# Fitting a nanobody to a surface of acids, amides and hydrocarbon

How can a binder cover hydrophobic side chains without stranding the charged and polar groups beside them? This site poses that problem, mixing leucine and isoleucine with glutamates and glutamines across helices, strands and loops. It belongs to the toxin co-regulated pilus biosynthesis protein Q C-terminal domain-containing protein of Janthinobacterium sp. PC23-8.

Target sequence: MPVSFNLEEDARFETSLESLHKSQAVKVINTLQQIQQAAFLWDDFARNFKWQALSITGSDTYPGANALYGFQIVIDDIGTQMEVIGYTYNEQVIVCSIARPA

Starting nanobody: QVQLVESGGGLVQAGGSLRLSCAASGSIVSTYMSGWYRQAPGKQRELVAAILRSGSTYYADSVKGRFTISRDNAKNTVYLQMNSLKPGDTAVYYCNLFVASSRSGNTYWGQGTQVTVSS

The predicted pose of the binder on its target:
Amino acid sequence: MPVSFNLEEDARFETSLESLHKSQAVKVINTLQQIQQAAFLWDDFARNFKWQALSITGSDTYPGANALYGFQIVIDDIGTQMEVIGYTYNEQVIVCSIARPA
Amino acid sequence: QVQLVESGGGLVQAGGSLRLSCAASGSIVSTYMSGWYRQAPGKQRELVAAILRSGSTYYADSVKGRFTISRDNAKNTVYLQMNSLKPGDTAVYYCNLFVASSRSGNTYWGQGTQVTVSS
């Protein structure tokens, strides 16, 4: 199945968006939508967006999650990167936060 | 099954206003984030406005200060008020619900509503 995102299951995603500059928040949402519309298979998604398991800090607060993962998106023409944090559940990526650029 | 019907488009002179409506089936407007998108000929579909479940709103830079997204949960309808329209706003406008229902219905796009802004 192609990669799809769930932006609503974990309430922290909306909180994370509200911490960004509003112009960046729009670009994040648009970029995730465009990735989903491109219908990446998982291997292609993982390679293109650097899907990686993150260090687990000893919490299983996420339903059904075995690990937190990060992936990277570029949200504008000047190359602004954001790290998206989430986990897999029911064959979707449940997005739980957006990290500001390092 | 989610059904979304866009309306309110038309031909308008530059500087004019239009109000777009997106009527949804069921009580889903308050359940999901909603967005208005547009697609001009030869361009990718782009998000122009979003409204979160919390009511927070977001706008693309090209429309900020001119467009206002809102919703009426009782009518299960999302609106886009477009003021100070410019010829560059000419596009087909679509509404969509973000993502949670998208595993089975993510590609649900209606016919859209045409907005044409003449100079």
């Amino acid at each position: 199945m192609p990669v799809s995102f769930n932006l609503e299951e974990d309430a922290r995603f909306e909180t994370s968006l509200e911490s960004l500059h509003k112009s960046q928040a729009v670009k994040v949402i648009n970029t995730l939508q465009q990735i989903q519309q491109a219908a990446f298979l998982w291997d292609d998604f993982a390679r293109n967006f650097k899907w990686q398991a993150l260090s687990i800090t000893g919490s299983d607060t996420y339903p059904g999650a075995n690990a937190l993962y990060g992936f990277q998106i570029v949200i504008d023409d000047i190359g602004t990167q954001m790290e998206v944090i989430g986990y897999t559940y029911n064959e979707q990526v449940i997005v739980c936060s957006i990290a500001r650029p390092a | 099954q989610v059904q979304l019907v866009e309306s309110g488009g038309g031909l308008v002179q530059a500087g004019g206003s239009l109000r777009l409506s997106c009527a949804a089936s069921g009580s889903i407007v308050s359940t999901y984030m909603s967005g208005w998108y547009r697609q001009a000929p030869g361009k990718q579909r782009e998000l122009v406005a979003a409204i979160l479940r919390s009511g927070s709103t977001y706008y693309a830079d090209s429309v900020k200060g001119r467009f206002t997204i809102s919703r009426d949960n009782a009518k299960n309808t999302v609106y886009l008020q477009m003021n100070s329209l410019k010829p560059g706003d000419t596009a087909v406008y679509y509404c969509n619900l973000f993502v949670a229902s998208s595993r089975s219905g993510n590609t649900y796009w209606g016919q859209g509503t045409q907005v044409t802004v003449s100079s």

Every structure and binding outcome here comes from computer modelling, not measurement. Residues are numbered sequentially along each chain, not by an antibody scheme. Each variant alters the incumbent, the best nanobody so far.

## The helical face and its surroundings

Do M33->I in CDR1 and Y58->F in CDR2 compromise binding? They don't; they are predicted to strengthen it, and both are kept. Isoleucine retains methionine's contact with target L7 and reaches I29, giving up E8, F13 and E14. Phenylalanine stays against target K22 and A25, exchanging V26 for E18. Binder W109 also meets target Q33. The hydrophobic fit may be better, but neither change can take sole credit.

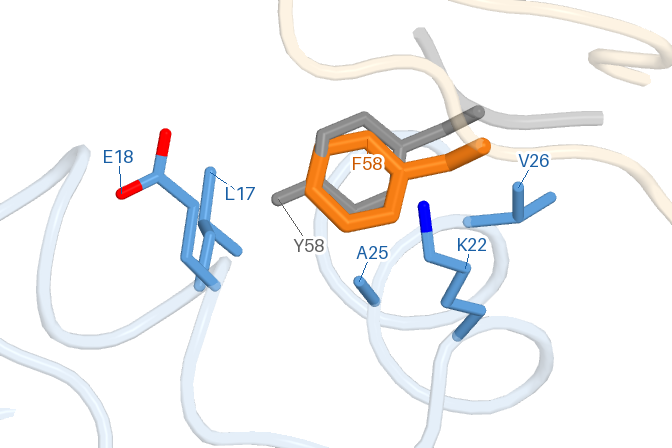
Y58->F beside target E18, K22, A25 and V26, with the old side chain gray, the new one orange and target residues blue. In every panel, a dashed line is a polar contact in that particular model; the text counts only contacts that most of the models share.

Would ordering I33->L in CDR1 with N96->S in CDR3 give me a better binder? No, a far worse one is predicted. Leucine keeps target I29 and gains a backbone hydrogen bond to E8, but leaves L7. Serine loses asparagine's faint contact with target Q33, and binder S102 loses its bond to target N6. Side-chain branching may matter at 33, though the serine could be responsible.

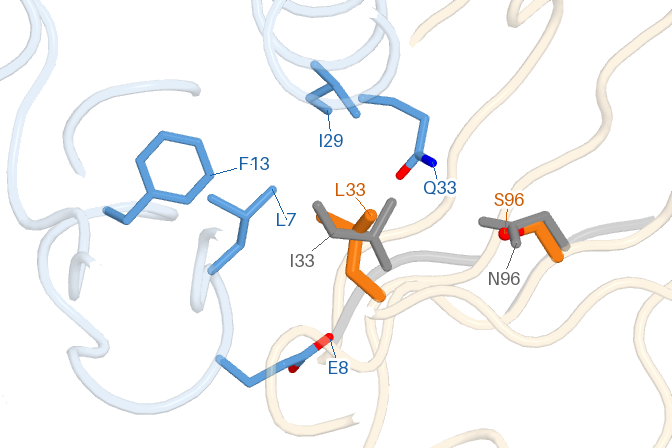
I33->L and N96->S with target L7, E8, I29 and Q33.

My budget covers only improvements, so does F58->W with Y59->T, both in CDR2, qualify? It doesn't; predicted binding falls sharply. The phenylalanine rests against target E18, K22 and A25, while the tyrosine grazes V26. Tryptophan may be too bulky, but the variant cannot be placed reliably enough to tell.

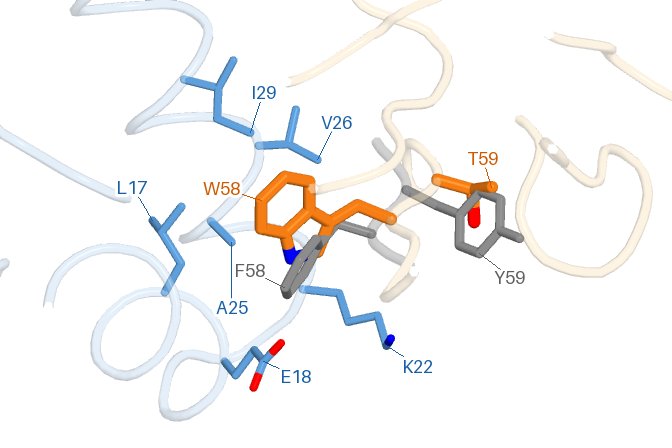
F58->W and Y59->T with target E18, K22, A25 and V26.

What would you expect L52->Y in CDR2 and N96->G in CDR3 to do to binding? Probably weaken it greatly. The leucine lies along target E14, L17 and E18, and the asparagine brushes Q33. No dependable model of the new complex emerges, so crowding by tyrosine and loosening by glycine remain guesses.

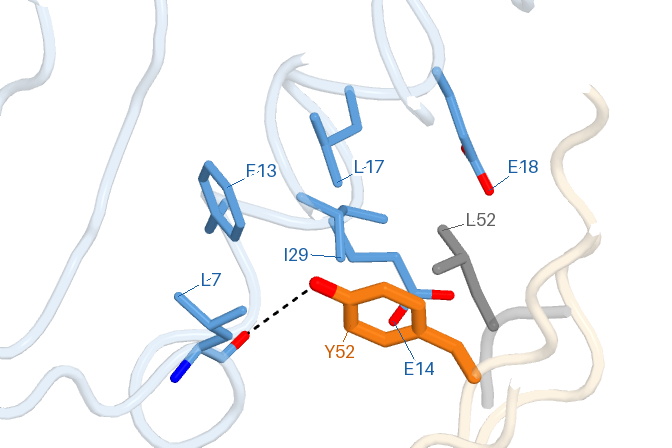
L52->Y with target E14, L17 and E18.

## From the strands to the glutamates

Does F98->T in CDR3 make this a better binder? No, the prediction is a much worse one. Phenylalanine covers target L7, and with threonine the binding arrangement becomes uncertain. This lone change suggests that a short side chain cannot fill the space.

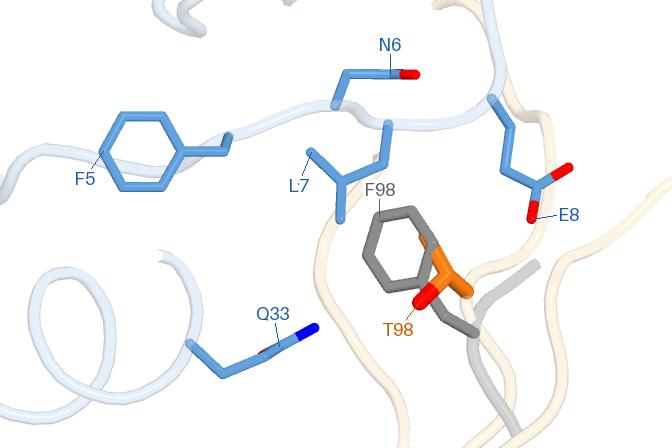
F98->T with target F5, L7 and Q33.

Can you tell me whether R53->Y in CDR2 compromises binding? Yes, severely, according to the prediction. Arginine lies against target E14, forming a salt bridge and a backbone hydrogen bond. The variant finds no convincing position on the target, plausibly because neutral tyrosine cannot replace that charge pairing.

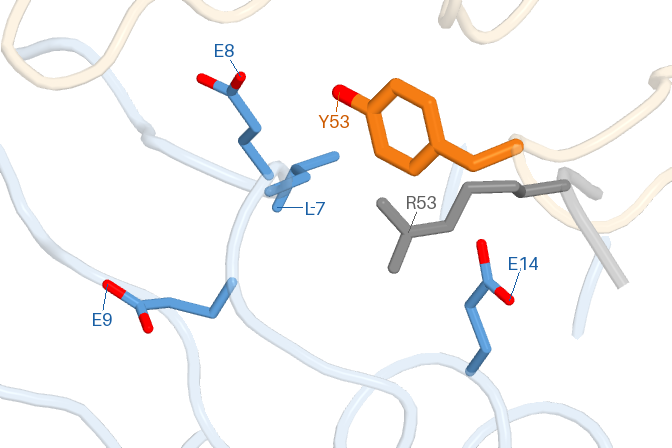
R53->Y with target E8, E9 and E14.

Would I get a better binder by ordering Y32->I in CDR1 with S102->R in CDR3? Yes, a better one is expected, and it becomes the incumbent. Isoleucine keeps target L7 and trades a hydrogen bond to E8's backbone for contact with E14. At 102, a backbone bond to target N6 gives way to a salt bridge with E8, a bond to P63's backbone and packing against Y87 and Y89. Binder I33 also reaches target F13. Either change could drive the gain.

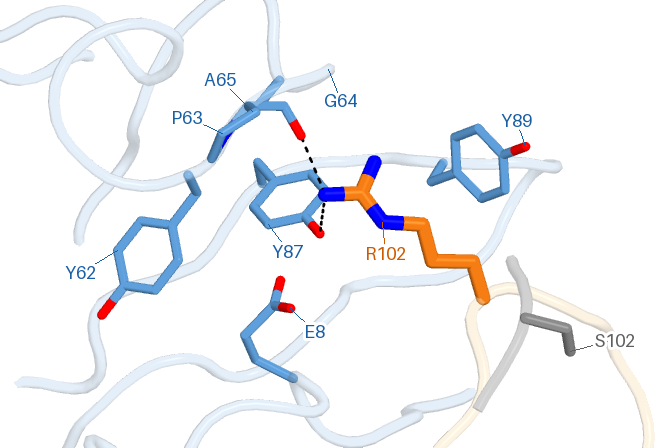
S102->R with target E8, P63, Y87 and Y89, the old binder laid onto the new pose.

If I pay only for improvements, does R102->L with S104->A, both in CDR3, qualify? It doesn't; computed binding is about flat, so the incumbent stays. Leucine holds none of arginine's contacts, and position 104 shifts its glancing touch from target Q92 to N6. Binder F98 also gains target N6. The arginine's salt bridge thus seems dispensable, hinting that binder I32 mattered in the previous gain.

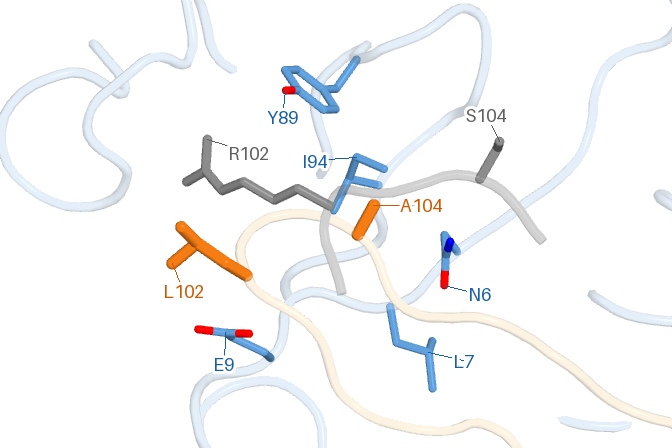
R102->L and S104->A with target N6, Y89 and I94, the old binder laid onto the new pose.

## Around the hydrophobic patch

What should I expect from L52->Y in CDR2 together with F98->Y in CDR3? Probably much weaker binding. The incumbent's leucine touches target E14, L17 and E18, and its phenylalanine touches L7; the variant's contacts cannot be trusted. Both variants with tyrosine at 52 fare badly, which casts suspicion on it without isolating it.

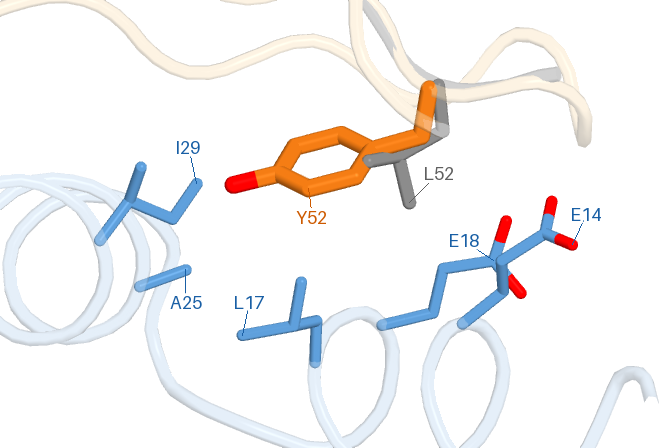
L52->Y with target E14, L17 and E18, the variant laid onto the earlier design's pose.

Do I32->L in CDR1 and T57->W in CDR2 improve the binder? No, it is predicted to be about the same, and neither is kept. Leucine meets target L7 and E14 just as isoleucine does. Tryptophan preserves the backbone hydrogen bond to target K22 and adds packing there, with no evident benefit. A backbone bond may be fairly indifferent to the side chain.

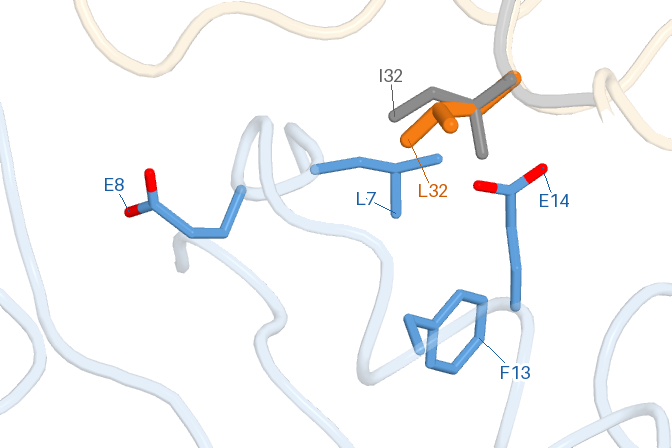
I32->L with target L7, F13 and E14.

Is binding compromised by A50->V in CDR2 with A100->R in CDR3? Yes, modelled binding is weaker. Valine turns a marginal contact with target I29 into a firm one, while arginine keeps alanine's contact with target E9 and adds a salt bridge. Both look helpful, so the contacts do not explain the loss.

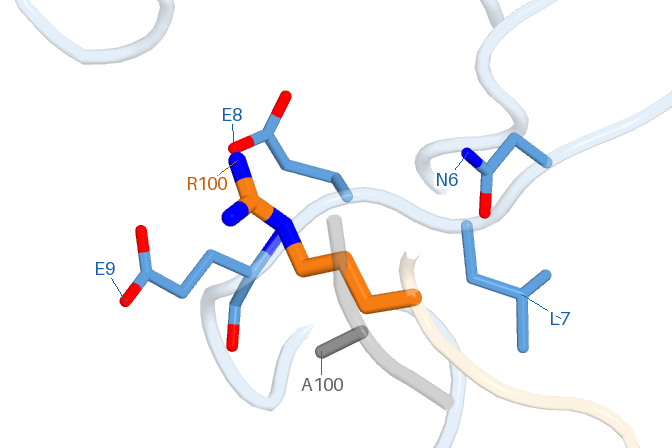
A100->R with target N6, E8 and E9.

Would an order for F98->R in CDR3 bring me a better binder? Yes, by the prediction, and the change is carried forward. Arginine still covers target L7, and adds hydrogen bonds to Q33 and the backbone of F5. Its long hydrocarbon stem probably supplies packing that threonine cannot, while its tip satisfies polar groups that phenylalanine cannot.

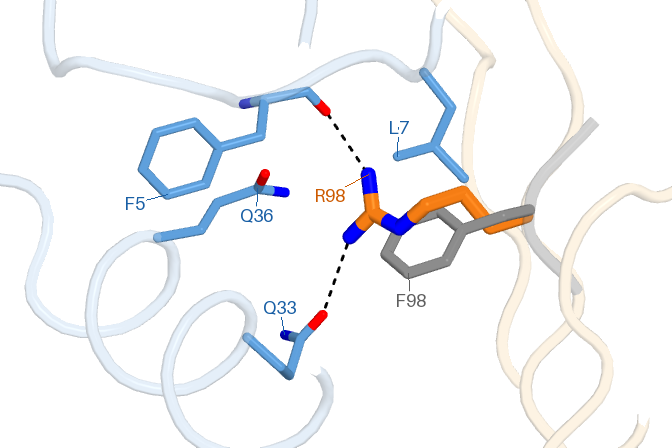
F98->R with target F5, L7, Q33 and Q36.

## The polar rim

With funds only for improved binding, should I choose S54->R in CDR2 and R103->D in CDR3? The pair qualifies; predicted binding rises, making this the incumbent. Arginine keeps serine's backbone bond to target E14, replaces a hydrogen bond to E18 with a salt bridge, bonds to T15 and rests on A11 and E14. Position 103 only skims the target, moving from N6 and Q92 to Y89 and N90. Binder S30, R98 and N106 gain hydrogen bonds to target E9, Q36 and S4, respectively. Charge matching at the acidic helix is a plausible cause, though the changes are not separated.

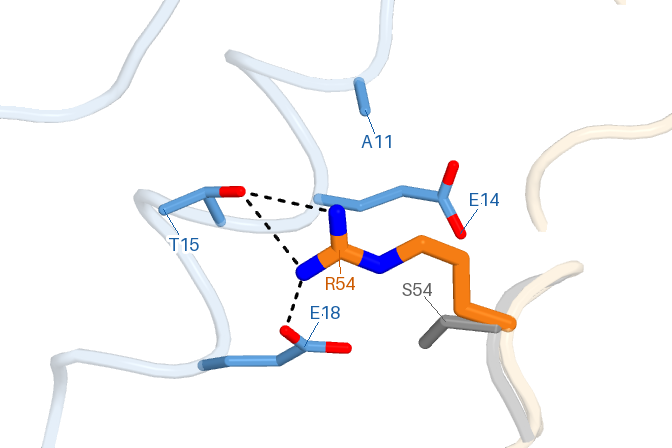
S54->R with target A11, E14, T15 and E18.

How would you expect I32->A in CDR1 and S104->R in CDR3 to affect binding? They probably weaken it greatly. Alanine loses target L7 and E14, and neighbouring binder I33 shifts from target F13 and I29 to E8 and E14. Arginine firms up serine's slight contact with target Q92. Disrupted hydrophobic packing seems the likelier cause.

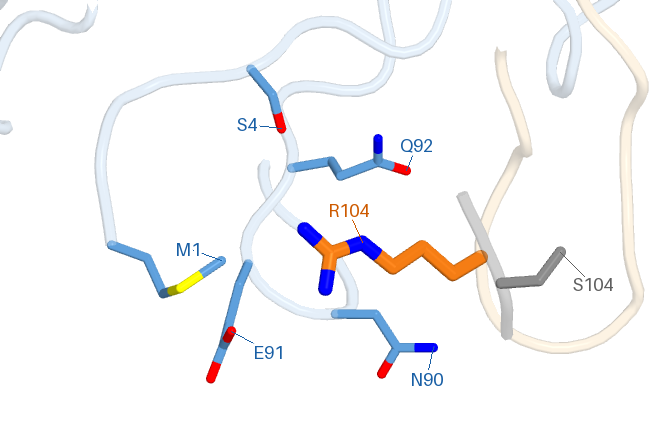
S104->R with target S4, N90, E91 and Q92.

Do R98->V and A100->K, both in CDR3, make a better binder? No, a far worse one is computed. Valine retains target L7 but loses the hydrogen bonds to F5, Q33 and Q36. Lysine adds a salt bridge to target E9, which alanine only touches, without rescuing the pair. As with threonine, a short, branched residue seems ill suited to 98.

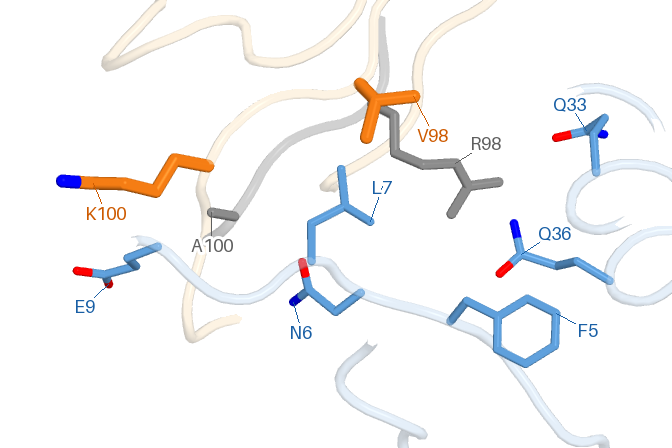
R98->V and A100->K with target F5, L7, E9, Q33 and Q36.

Would S56->A in CDR2 and N106->L in CDR3 compromise binding? Yes, predicted binding drops. Alanine still touches target E18 but loses serine's hydrogen bond to it. Leucine keeps target N6 while losing F5 and asparagine's bonds to S4, Q36 and Q92. Both changes probably leave polar target groups short of partners.

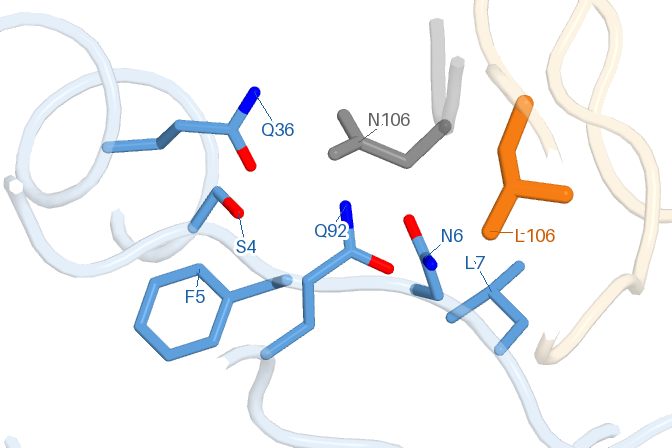
N106->L with target S4, N6, Q36 and Q92.

## The whole interface

Which design comes out best? It carries Y32->I, M33->I, S54->R, Y58->F, F98->R, S102->R and R103->D, has a confidently modelled interface, and is predicted to bind far better than the start.

Final nanobody: QVQLVESGGGLVQAGGSLRLSCAASGSIVSTIISGWYRQAPGKQRELVAAILRRGSTFYADSVKGRFTISRDNAKNTVYLQMNSLKPGDTAVYYCNLRVASRDSGNTYWGQGTQVTVSS

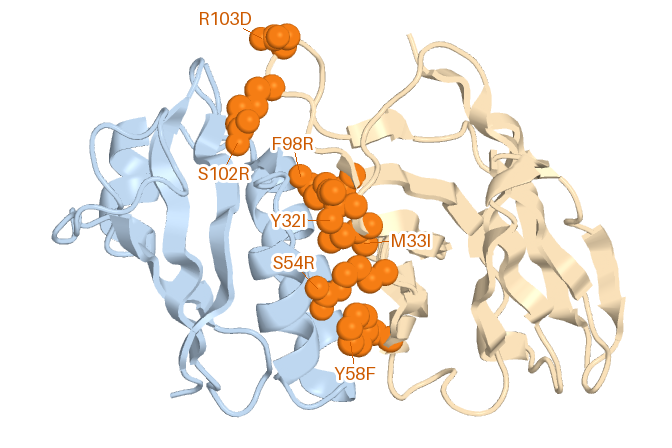
The final complex, with the target pale blue, the binder pale orange and side chains that differ from the start as orange spheres.

So what does this target want? The predictions favor medium-sized aliphatic residues at binder 32, 33 and 52, covering target L7, F13, L17 and I29, with binder F58 alongside. They favor arginines at binder 53 and 54 and serine at 56, facing target E14 and E18. In CDR3, they favor arginine at 98, which both packs and hydrogen bonds, and asparagine at 106. The evidence is cleanest for 53 and 98, each changed alone.

The predictions discourage short side chains at binder 32 and 98, bulkier rings at 52 and 58, and removing the polar groups at 56 and 106, though most of that rests on paired changes. Positive charge is no general remedy: both variants that add a salt bridge from binder 100 to target E9 are predicted to bind worse.